User: What is the target, and where does the binder sit? The binder has 91 residues.

Target: MQQQVIDPAELDIPQLEQFKGGLQAELQSIQGAIEEMSKANESLMMAQLSCDQVKDTILEKDLEIMVPMTDLLFVRGKIIPDATVMVDLGADCMIEMSPEKATEHFARRGESLKTHLGNVGETMSVKEIQFIRISKELEERMAQLKLQNKMNFLE

Starting binder: MHLIARINMNFPREISDEEFERMMENFLNKVRKAFGVEVEKVSEEKGEVREVQYEVEIRGRRFLIVFEMKPMELPDGPHTAIVLEVSELPN

The two are predicted to dock like this:
């Protein structure tokens, strides 16, 4: 996102107030988006843990069993469970996939969400700095205006 | 109630109660470690289907974790179906 840098010294008081109000509205909107993405991240983490449990269960240390080959001969066998994962894609759409596919699915979503949160966070930081600069400039100009009016009145 | 994940596993053998409990504790430890929260058992039933439910709260959101174990007799021998289901509860 490309940011426009505005010098507060170039704005008059009404322009500063308008710009400050706009920044405040933008910051509130961004904060709401961050909260929604944070909730999505928690749900995604829970889904990833569920997939990790499947991997732990499937890849759990080999279970040794004695499989008869003949009446007098036994061999060791490995028992592997058959597992599927139900994945919520959103909009009430559920699909069934293998644990491997589900893990890849959640990993891709996690990376995408992490990148998006980072981008939104950077935007928020820039606008917070602009908000502070505008607020300070407005406060100083209001103080100077009141002092100037007082001096003019005494004249 | 909103479904987060449902996992169905079929073991071509019997699964002991001890094995099932280890599977449950392993997952609960993952949740505790990942979110820094406590997990509370809220239900347990033992019959032909063993069902155990846990609840966890993460930053004001409530989640229900359900484990089920069902022994089955199939033509090629005993099987065990295990379900792990995680859902978000309404506030």
């Amino acid at each position: 996102m490309q940011q426009q840098v505005i010098d507060p010294a170039e704005l008059d008081i009404p322009q500063l107030e308008q710009f400050k109000g706009g920044l405040q509205a933008e910051l509130q909107s961004i904060q709401g988006a961050i909260e929604e993405m944070s909730k999505a991240n928690e749900s995604l983490m829970m889904a990833q843990l569920s997939c990790d449990q499947v991997k732990d269960t499937i890849l759990e240390k080999d279970l040794e069993i004695m499989v008869p080959m003949t009446d007098l001969l036994f061999v060791r066998g490995k028992i592997i469970p058959d597992a599927t994962v139900m994945v919520d894609l959103g909009a009430d759409c559920m699909i069934e996939m293998s644990p491997e596919k589900a893990t890849e699915h959640f990993a891709r979503r996690g990376e995408s969400l992490k990148t998006h949160l980072g981008n939104v966070g950077e935007t928020m930081s820039v606008k917070e700095i602009q908000f502070i600069r505008i607020s300070k400039e407005l406060e100083e100009r209001m103080a100077q205006l009141k002092l100037q009016n007082k001096m003019n009145f005494l004249e | 109630m909103h479904l987060i994940a449902r996992i169905n596993m079929n073991f071509p053998r019997e699964i002991s109660d001890e094995e099932f409990e280890r599977m449950m504790e392993n997952f609960l430890n993952k949740v505790r470690k990942a979110f820094g929260v406590e997990v509370e058992k809220v239900s347990e039933e033992k019959g032909e289907v063993r069902e155990v439910q846990y609840e966890v709260e993460i930053r004001g959101r409530r989640f229900l974790i359900v484990f089920e174990m069902k022994p089955m007799e199939l033509p090629d021998g005993p099987h065990t179906a295990i379900v792990l289901e995680v859902s978000e509860l309404p506030n």

Advisor: It is prefoldin subunit alpha from Oikopleura dioica. The site combines a helical surface, including target M46, S50, Q53 and T57, with a strand that pairs with the binder's first strand through target D82, T84 and M86. Every structure and outcome here is computed, not measured. Each design is compared with the best so far, the reference.

User: In a binder loop, P12 and R13 both rest on target I79. Does P12Y+R13E weaken predicted binding?

Advisor: No, it is predicted to strengthen it, and this design becomes the reference. Y12 lies against target K78 and hydrogen-bonds to D82, while binder E13 and E19 form salt bridges with target K61. An acid probably suits that lysine better than arginine does, though either edit could supply the gain.

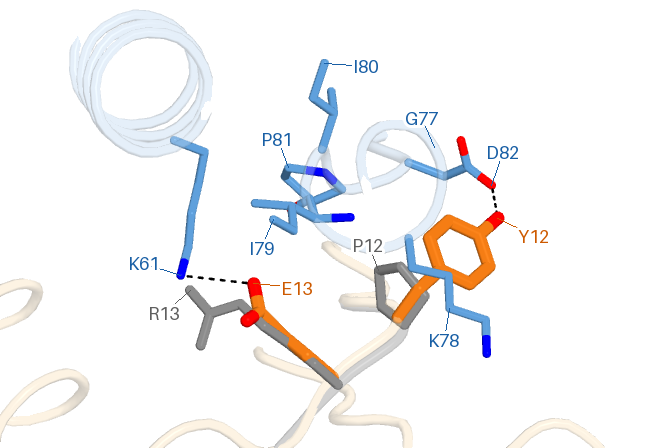
P12Y+R13E near target K61, K78 and D82, with old side chains gray, new ones orange and target residues blue. These views use one predicted model apiece and draw its polar contacts as dashes; the discussion ignores those that don't recur across predictions.

User: Binder A5 touches target A47, and F11 meets target T57, K61 and P81. How does A5Y+F11V rank against the reference?

Advisor: The reference is predicted to bind far more strongly. Y5 hydrogen-bonds to target M46 and S50, but binder I4 loses the target helix and V11 only grazes K61 and P81. Tyrosine may crowd the interface while valine underfills it.

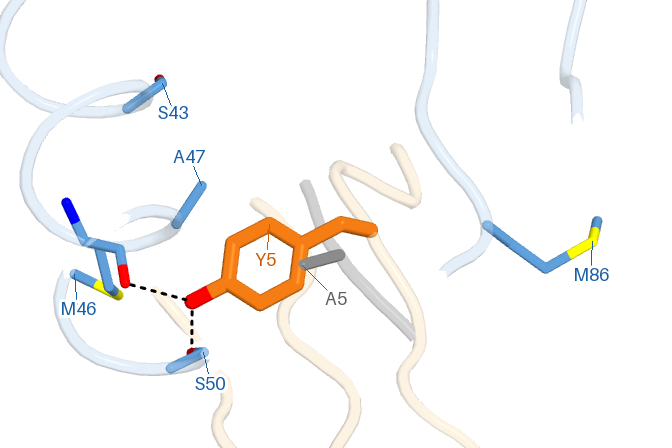
A5Y beside target M46, A47 and S50.

User: Binder K30 lies along target L49, D52 and Q53 and salt-bridges D56; I58 skims target E42 and M46. Is K30H+I58N predicted tighter, looser or the same?

Advisor: Looser, in the prediction. H30 hardly reaches target L49 or D56, and N58 only brushes E42. Histidine is shorter and mostly uncharged, so the lost salt bridge is a plausible cause.

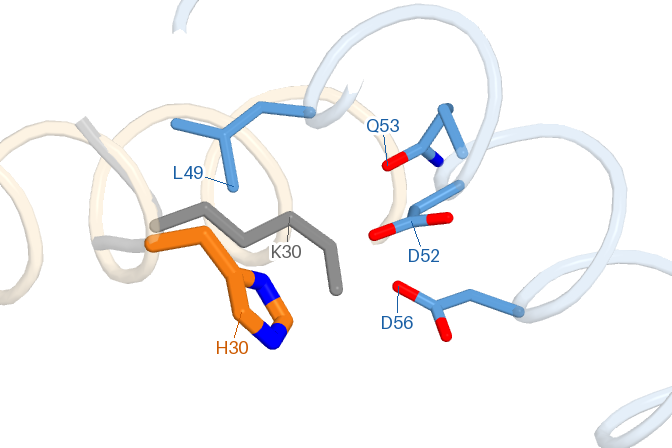
K30H with target L49, D52, Q53 and D56.

User: Binder L3 touches target M94. R61 hydrogen-bonds to target K39 and S43 and salt-bridges E42. Is L3E+R61F predicted to bind worse?

Advisor: No, the predictions are comparable, and the reference stays. E3 still meets target M94, F61 rests on S38 and K39, and binder F63 gains contact with target E42 and S43. Added packing may offset the lost polar bonds.

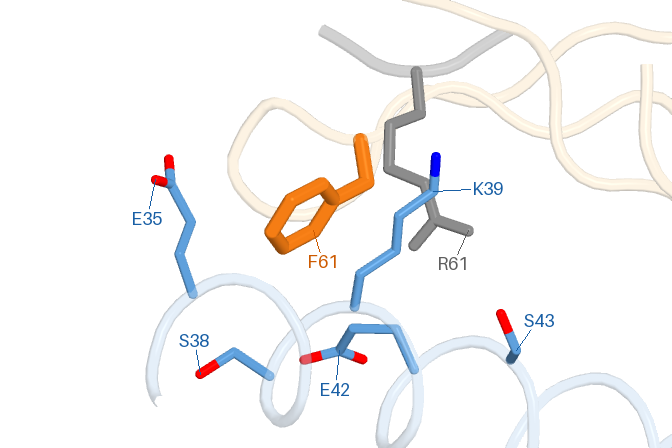
R61F with target S38, K39, E42 and S43.

User: Binder I7 nestles against target S50, V54 and V85, F11 meets T57, K61 and P81, E13 pairs with K61, and V56 brushes M46. How does I7Q+F11N+E13N+V56G stack up?

Advisor: Far behind the reference in predicted binding. The binder shifts, and none of the new residues keeps a steady target contact. Polar amides are probably poor substitutes for the hydrophobic I7 and F11, although the edits cannot be separated.

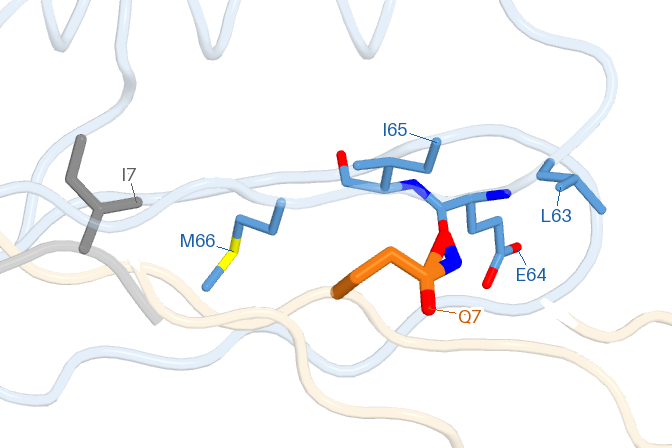
I7Q in superimposed binders, with target L63, E64, I65 and M66.

User: Binder L3 touches target M94, and N8's backbone pairs with T84. R59 and R61 both salt-bridge target E42 and hydrogen-bond nearby. Does L3Y+N8L+R59L+R61Q weaken predicted binding?

Advisor: Yes, it is predicted to be much weaker. L8 keeps the backbone pairing and L59 leans on target E42, but Y3 only grazes D88, and Q61 scarcely reaches K39 or E42. Since an earlier design tolerates losing R61, removing both arginines may be what hurts, by leaving target E42 without a salt bridge.

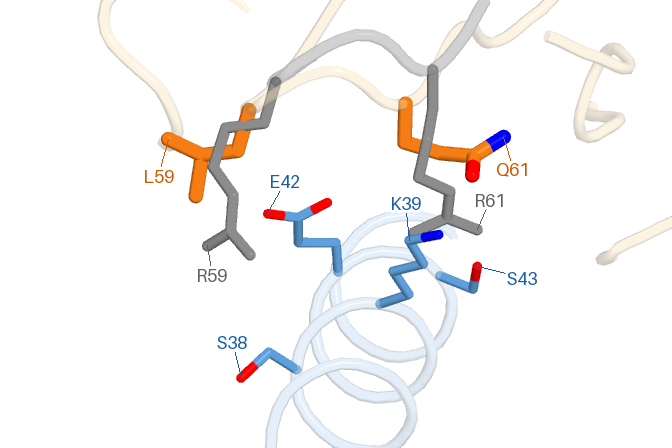
R59L+R61Q with target S38, K39, E42 and S43.

User: Binder L3 touches target M94, and F35 covers target E42, M45 and M46. How does L3F+F35T rank?

Advisor: The two look equivalent in predicted binding, so the reference stays. F3 spreads over target M86, D88 and M94, while T35 retains only a slight touch on M45. A gain at one spot may cancel a loss at the other, or neither may matter much.

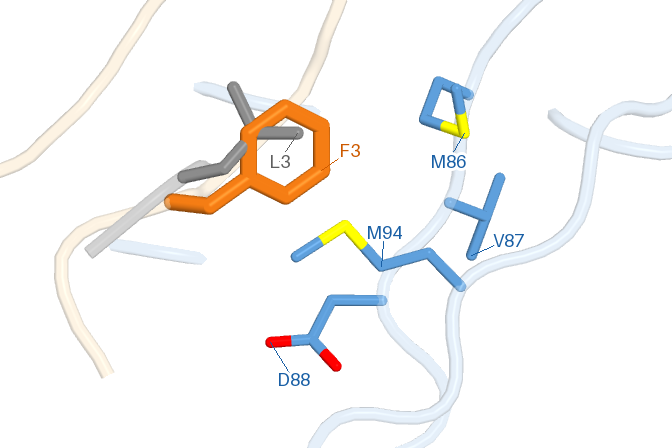
L3F with target M86, D88 and M94.

User: Binder A5 touches target A47, and F11 meets T57, K61 and P81. What is the verdict on A5F+F11Y?

Advisor: Much looser, by prediction. F5 reaches target A47, S50, C51, V85 and F106, and Y11 hydrogen-bonds to T57. Yet binder I4 again loses the target helix, as with A5Y. A ring at position 5 may displace its neighbour, but both designs also change F11, so the blame is uncertain.

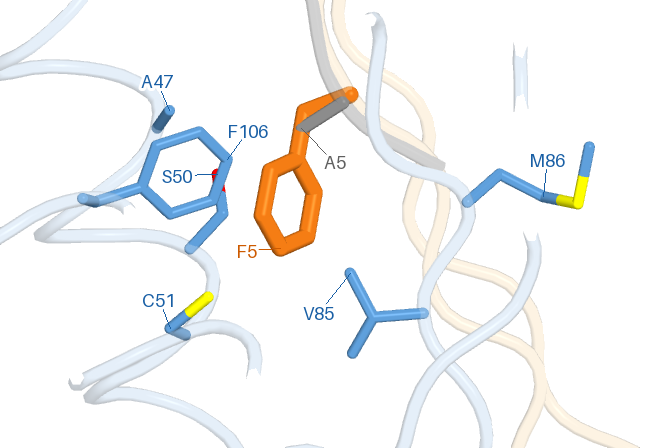
A5F with target A47, S50, C51, V85 and F106.

User: Binder I4 contacts target S43, M46 and A47, and Y12 meets K78 and D82. Binder I15 and R22 skim target K61 and E60, respectively. Is I4Q+Y12T+I15D+R22Y predicted to bind worse?

Advisor: Yes, the prediction is worse. Q4 moves to target M86, T12 only brushes R76, D15 salt-bridges R76, and Y22 rests on E60. The new contacts apparently fail to replace those of I4 and Y12.

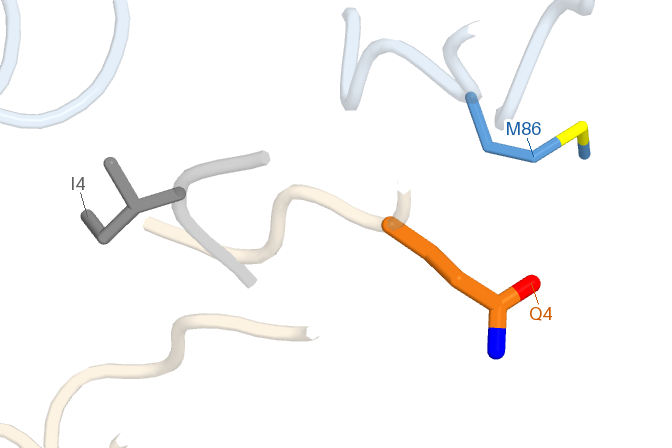
I4Q in superimposed binders, with target M86.

User: Binder M9 touches target T57 and A83, A34 touches L49, I58 skims E42 and M46, and L84 meets S50 and Q53. How does M9H+A34H+I58V+L84S stack up?

Advisor: Behind the reference in predicted binding. H9 contacts target V54 and A83, H34 meets M45 and L49, and V58 grazes E42. S84 hydrogen-bonds to target Q53, but binder N26 and F27 lose their bonds to it. Making these nonpolar positions more polar may cost more than it returns.

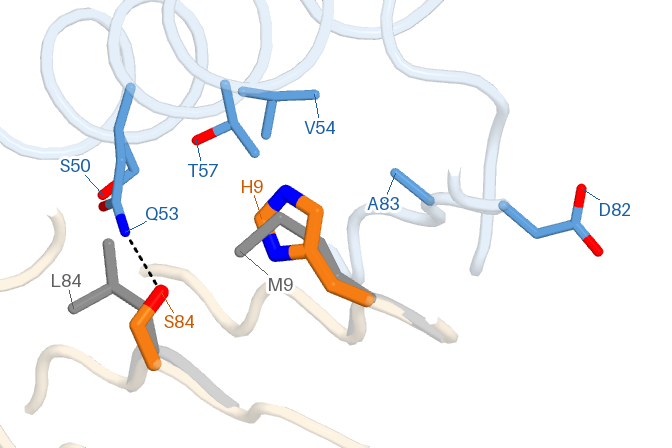
M9H+L84S with target S50, Q53, V54, T57 and A83.

User: The backbones of binder N8 and N10 pair with target T84 and D82. F11 meets target T57, K61 and P81, and R22 skims E60. Does N8G+N10D+F11L+R22F weaken predicted binding?

Advisor: Yes, the model has it far weaker. The backbone pairing survives and F22 still skims target E60, but D10 puts a negative charge beside target D82. L11 makes only faint contacts, and binder Y12 loses target K78 and D82. Repulsion and poorer filling probably both contribute.

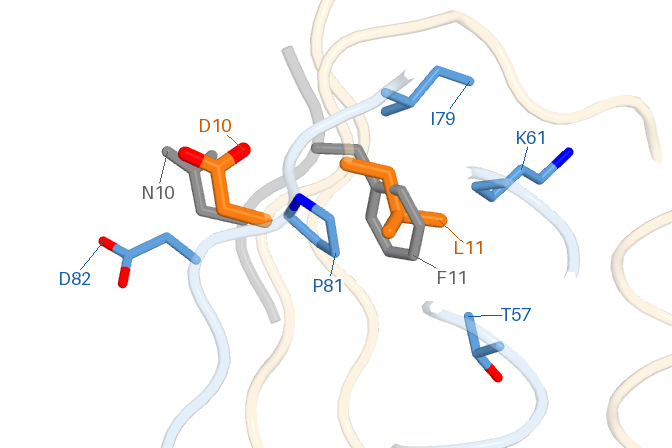
N10D+F11L with target T57, K61, P81 and D82.

User: Binder A5 touches target A47, M9 meets T57 and A83, and N26 hydrogen-bonds to Q53 and D56. Binder R50 has no lasting target contact. How does A5V+M9I+N26S+R50Y rank?

Advisor: The variant is predicted to bind more strongly and becomes the reference. V5 stays on target A47, I9 meets V54 and A83, S26 keeps a bond to Q53, and Y50 still has no steady contact. Valine and isoleucine favor strands and may fit snugly here, though no single edit can take the credit.

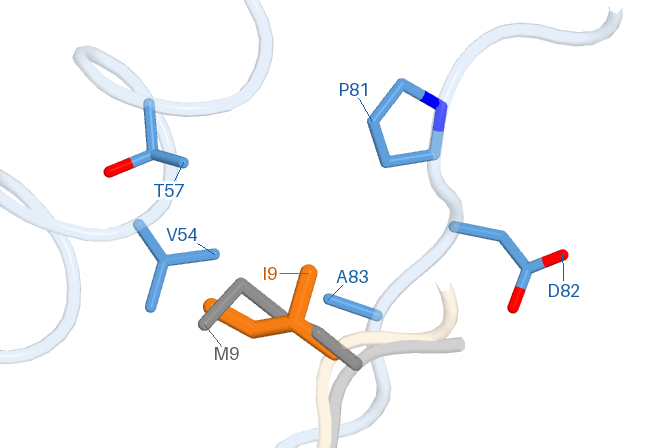
M9I with target V54, T57 and A83.

User: Binder N8 pairs with target T84, V31 and V86 both touch target M46, and A34 touches L49. What is the verdict on N8Q+V31A+A34L+V86E?

Advisor: Far looser in the prediction, which finds no reliable placement for the binder. That leaves no new contacts to interpret. One possibility is that shrinking V31 and charging V86 spoils the hydrophobic patch facing target M46.

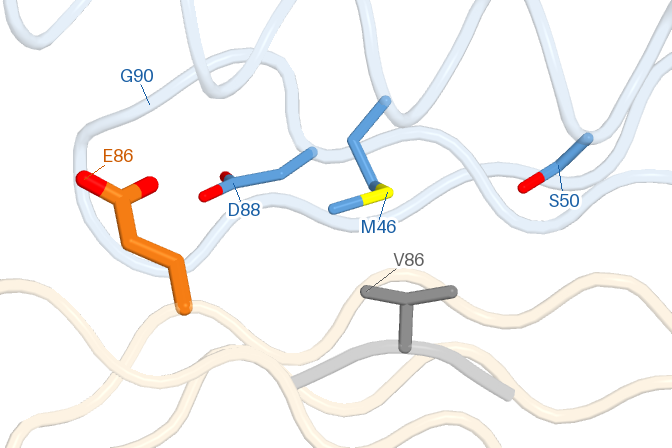
V86E overlaid on the reference pose, with target M46, S50, D88 and G90.

User: Binder N8 pairs with target T84, and F63 touches target M46. Is N8M+F63M predicted to bind worse?

Advisor: No, predicted binding is comparable, and the reference stays. M8 keeps the backbone pairing, which needs no particular side chain. M63 only brushes target M46, but binder I4 regains contact there, perhaps compensating.

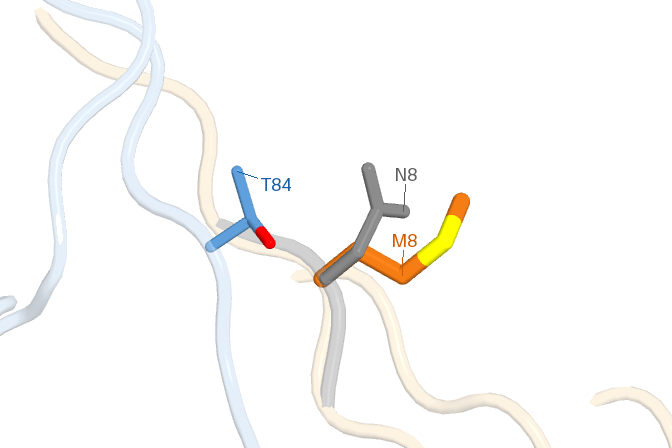
N8M with target T84.

User: Binder I9 meets target V54 and A83, F11 meets T57, K61 and P81, Y12 touches I79 and bonds to D82, and I58 touches E42. How does I9W+F11R+Y12I+I58Y stack up?

Advisor: Far behind in predicted binding, with the binder shifted. W9 lies on target T57 and P81, R11 merely grazes I79 and P81, I12 has no steady contact, and Y58 stays on E42. Tryptophan may be too bulky, and losing the rings at 11 and 12 probably adds to the cost.

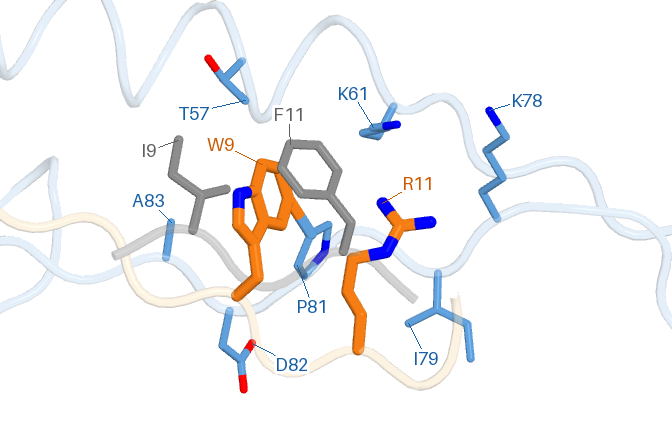
I9W+F11R with target T57, K61, I79, P81 and A83.

User: Which design is best overall?

Advisor: The one carrying P12Y+R13E and A5V+M9I+N26S+R50Y. It is predicted to bind far better than the start, with a confidently modelled interface.

Final binder: MHLIVRININFYEEISDEEFERMMESFLNKVRKAFGVEVEKVSEEKGEVYEVQYEVEIRGRRFLIVFEMKPMELPDGPHTAIVLEVSELPN

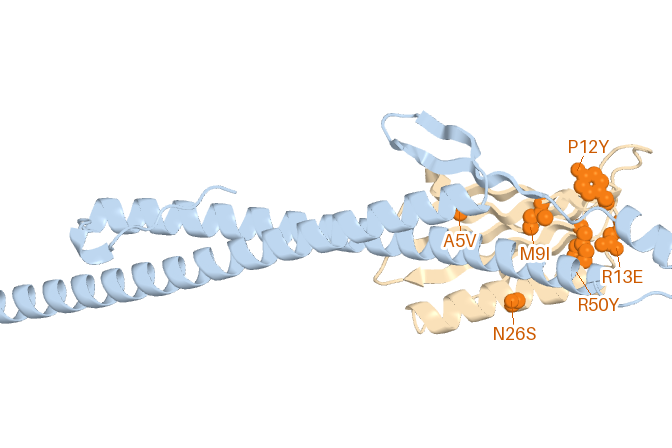
The final complex, with the target pale blue, the binder pale orange and changed side chains as orange spheres.

User: What does this target want from a binder?

Advisor: The predictions favor a strand whose backbone, at binder positions 6, 8 and 10, pairs with target M86, T84 and D82. Along it they favor compact hydrophobic side chains: binder V5, I7 and I9, facing target A47, V54, V85 and A83. Next come binder F11 against target T57 and P81, and Y12 bonding to target D82. Every design replacing F11 is predicted far worse, though each has other edits too.

The favored charges are complementary: binder E13 and E19 for target K61, binder K30 for target D56, and arginine, such as binder R59, for target E42. Binder V31 and V86 give target M46 nonpolar cover, while binder positions 3, 8, 35, 61 and 63 each tolerate some change.

On evidence from combined edits, the predictions argue against aromatic rings at binder position 5, tryptophan at 9, polar residues at 7 or 86, an acid beside target D82, and removing both arginines near target E42.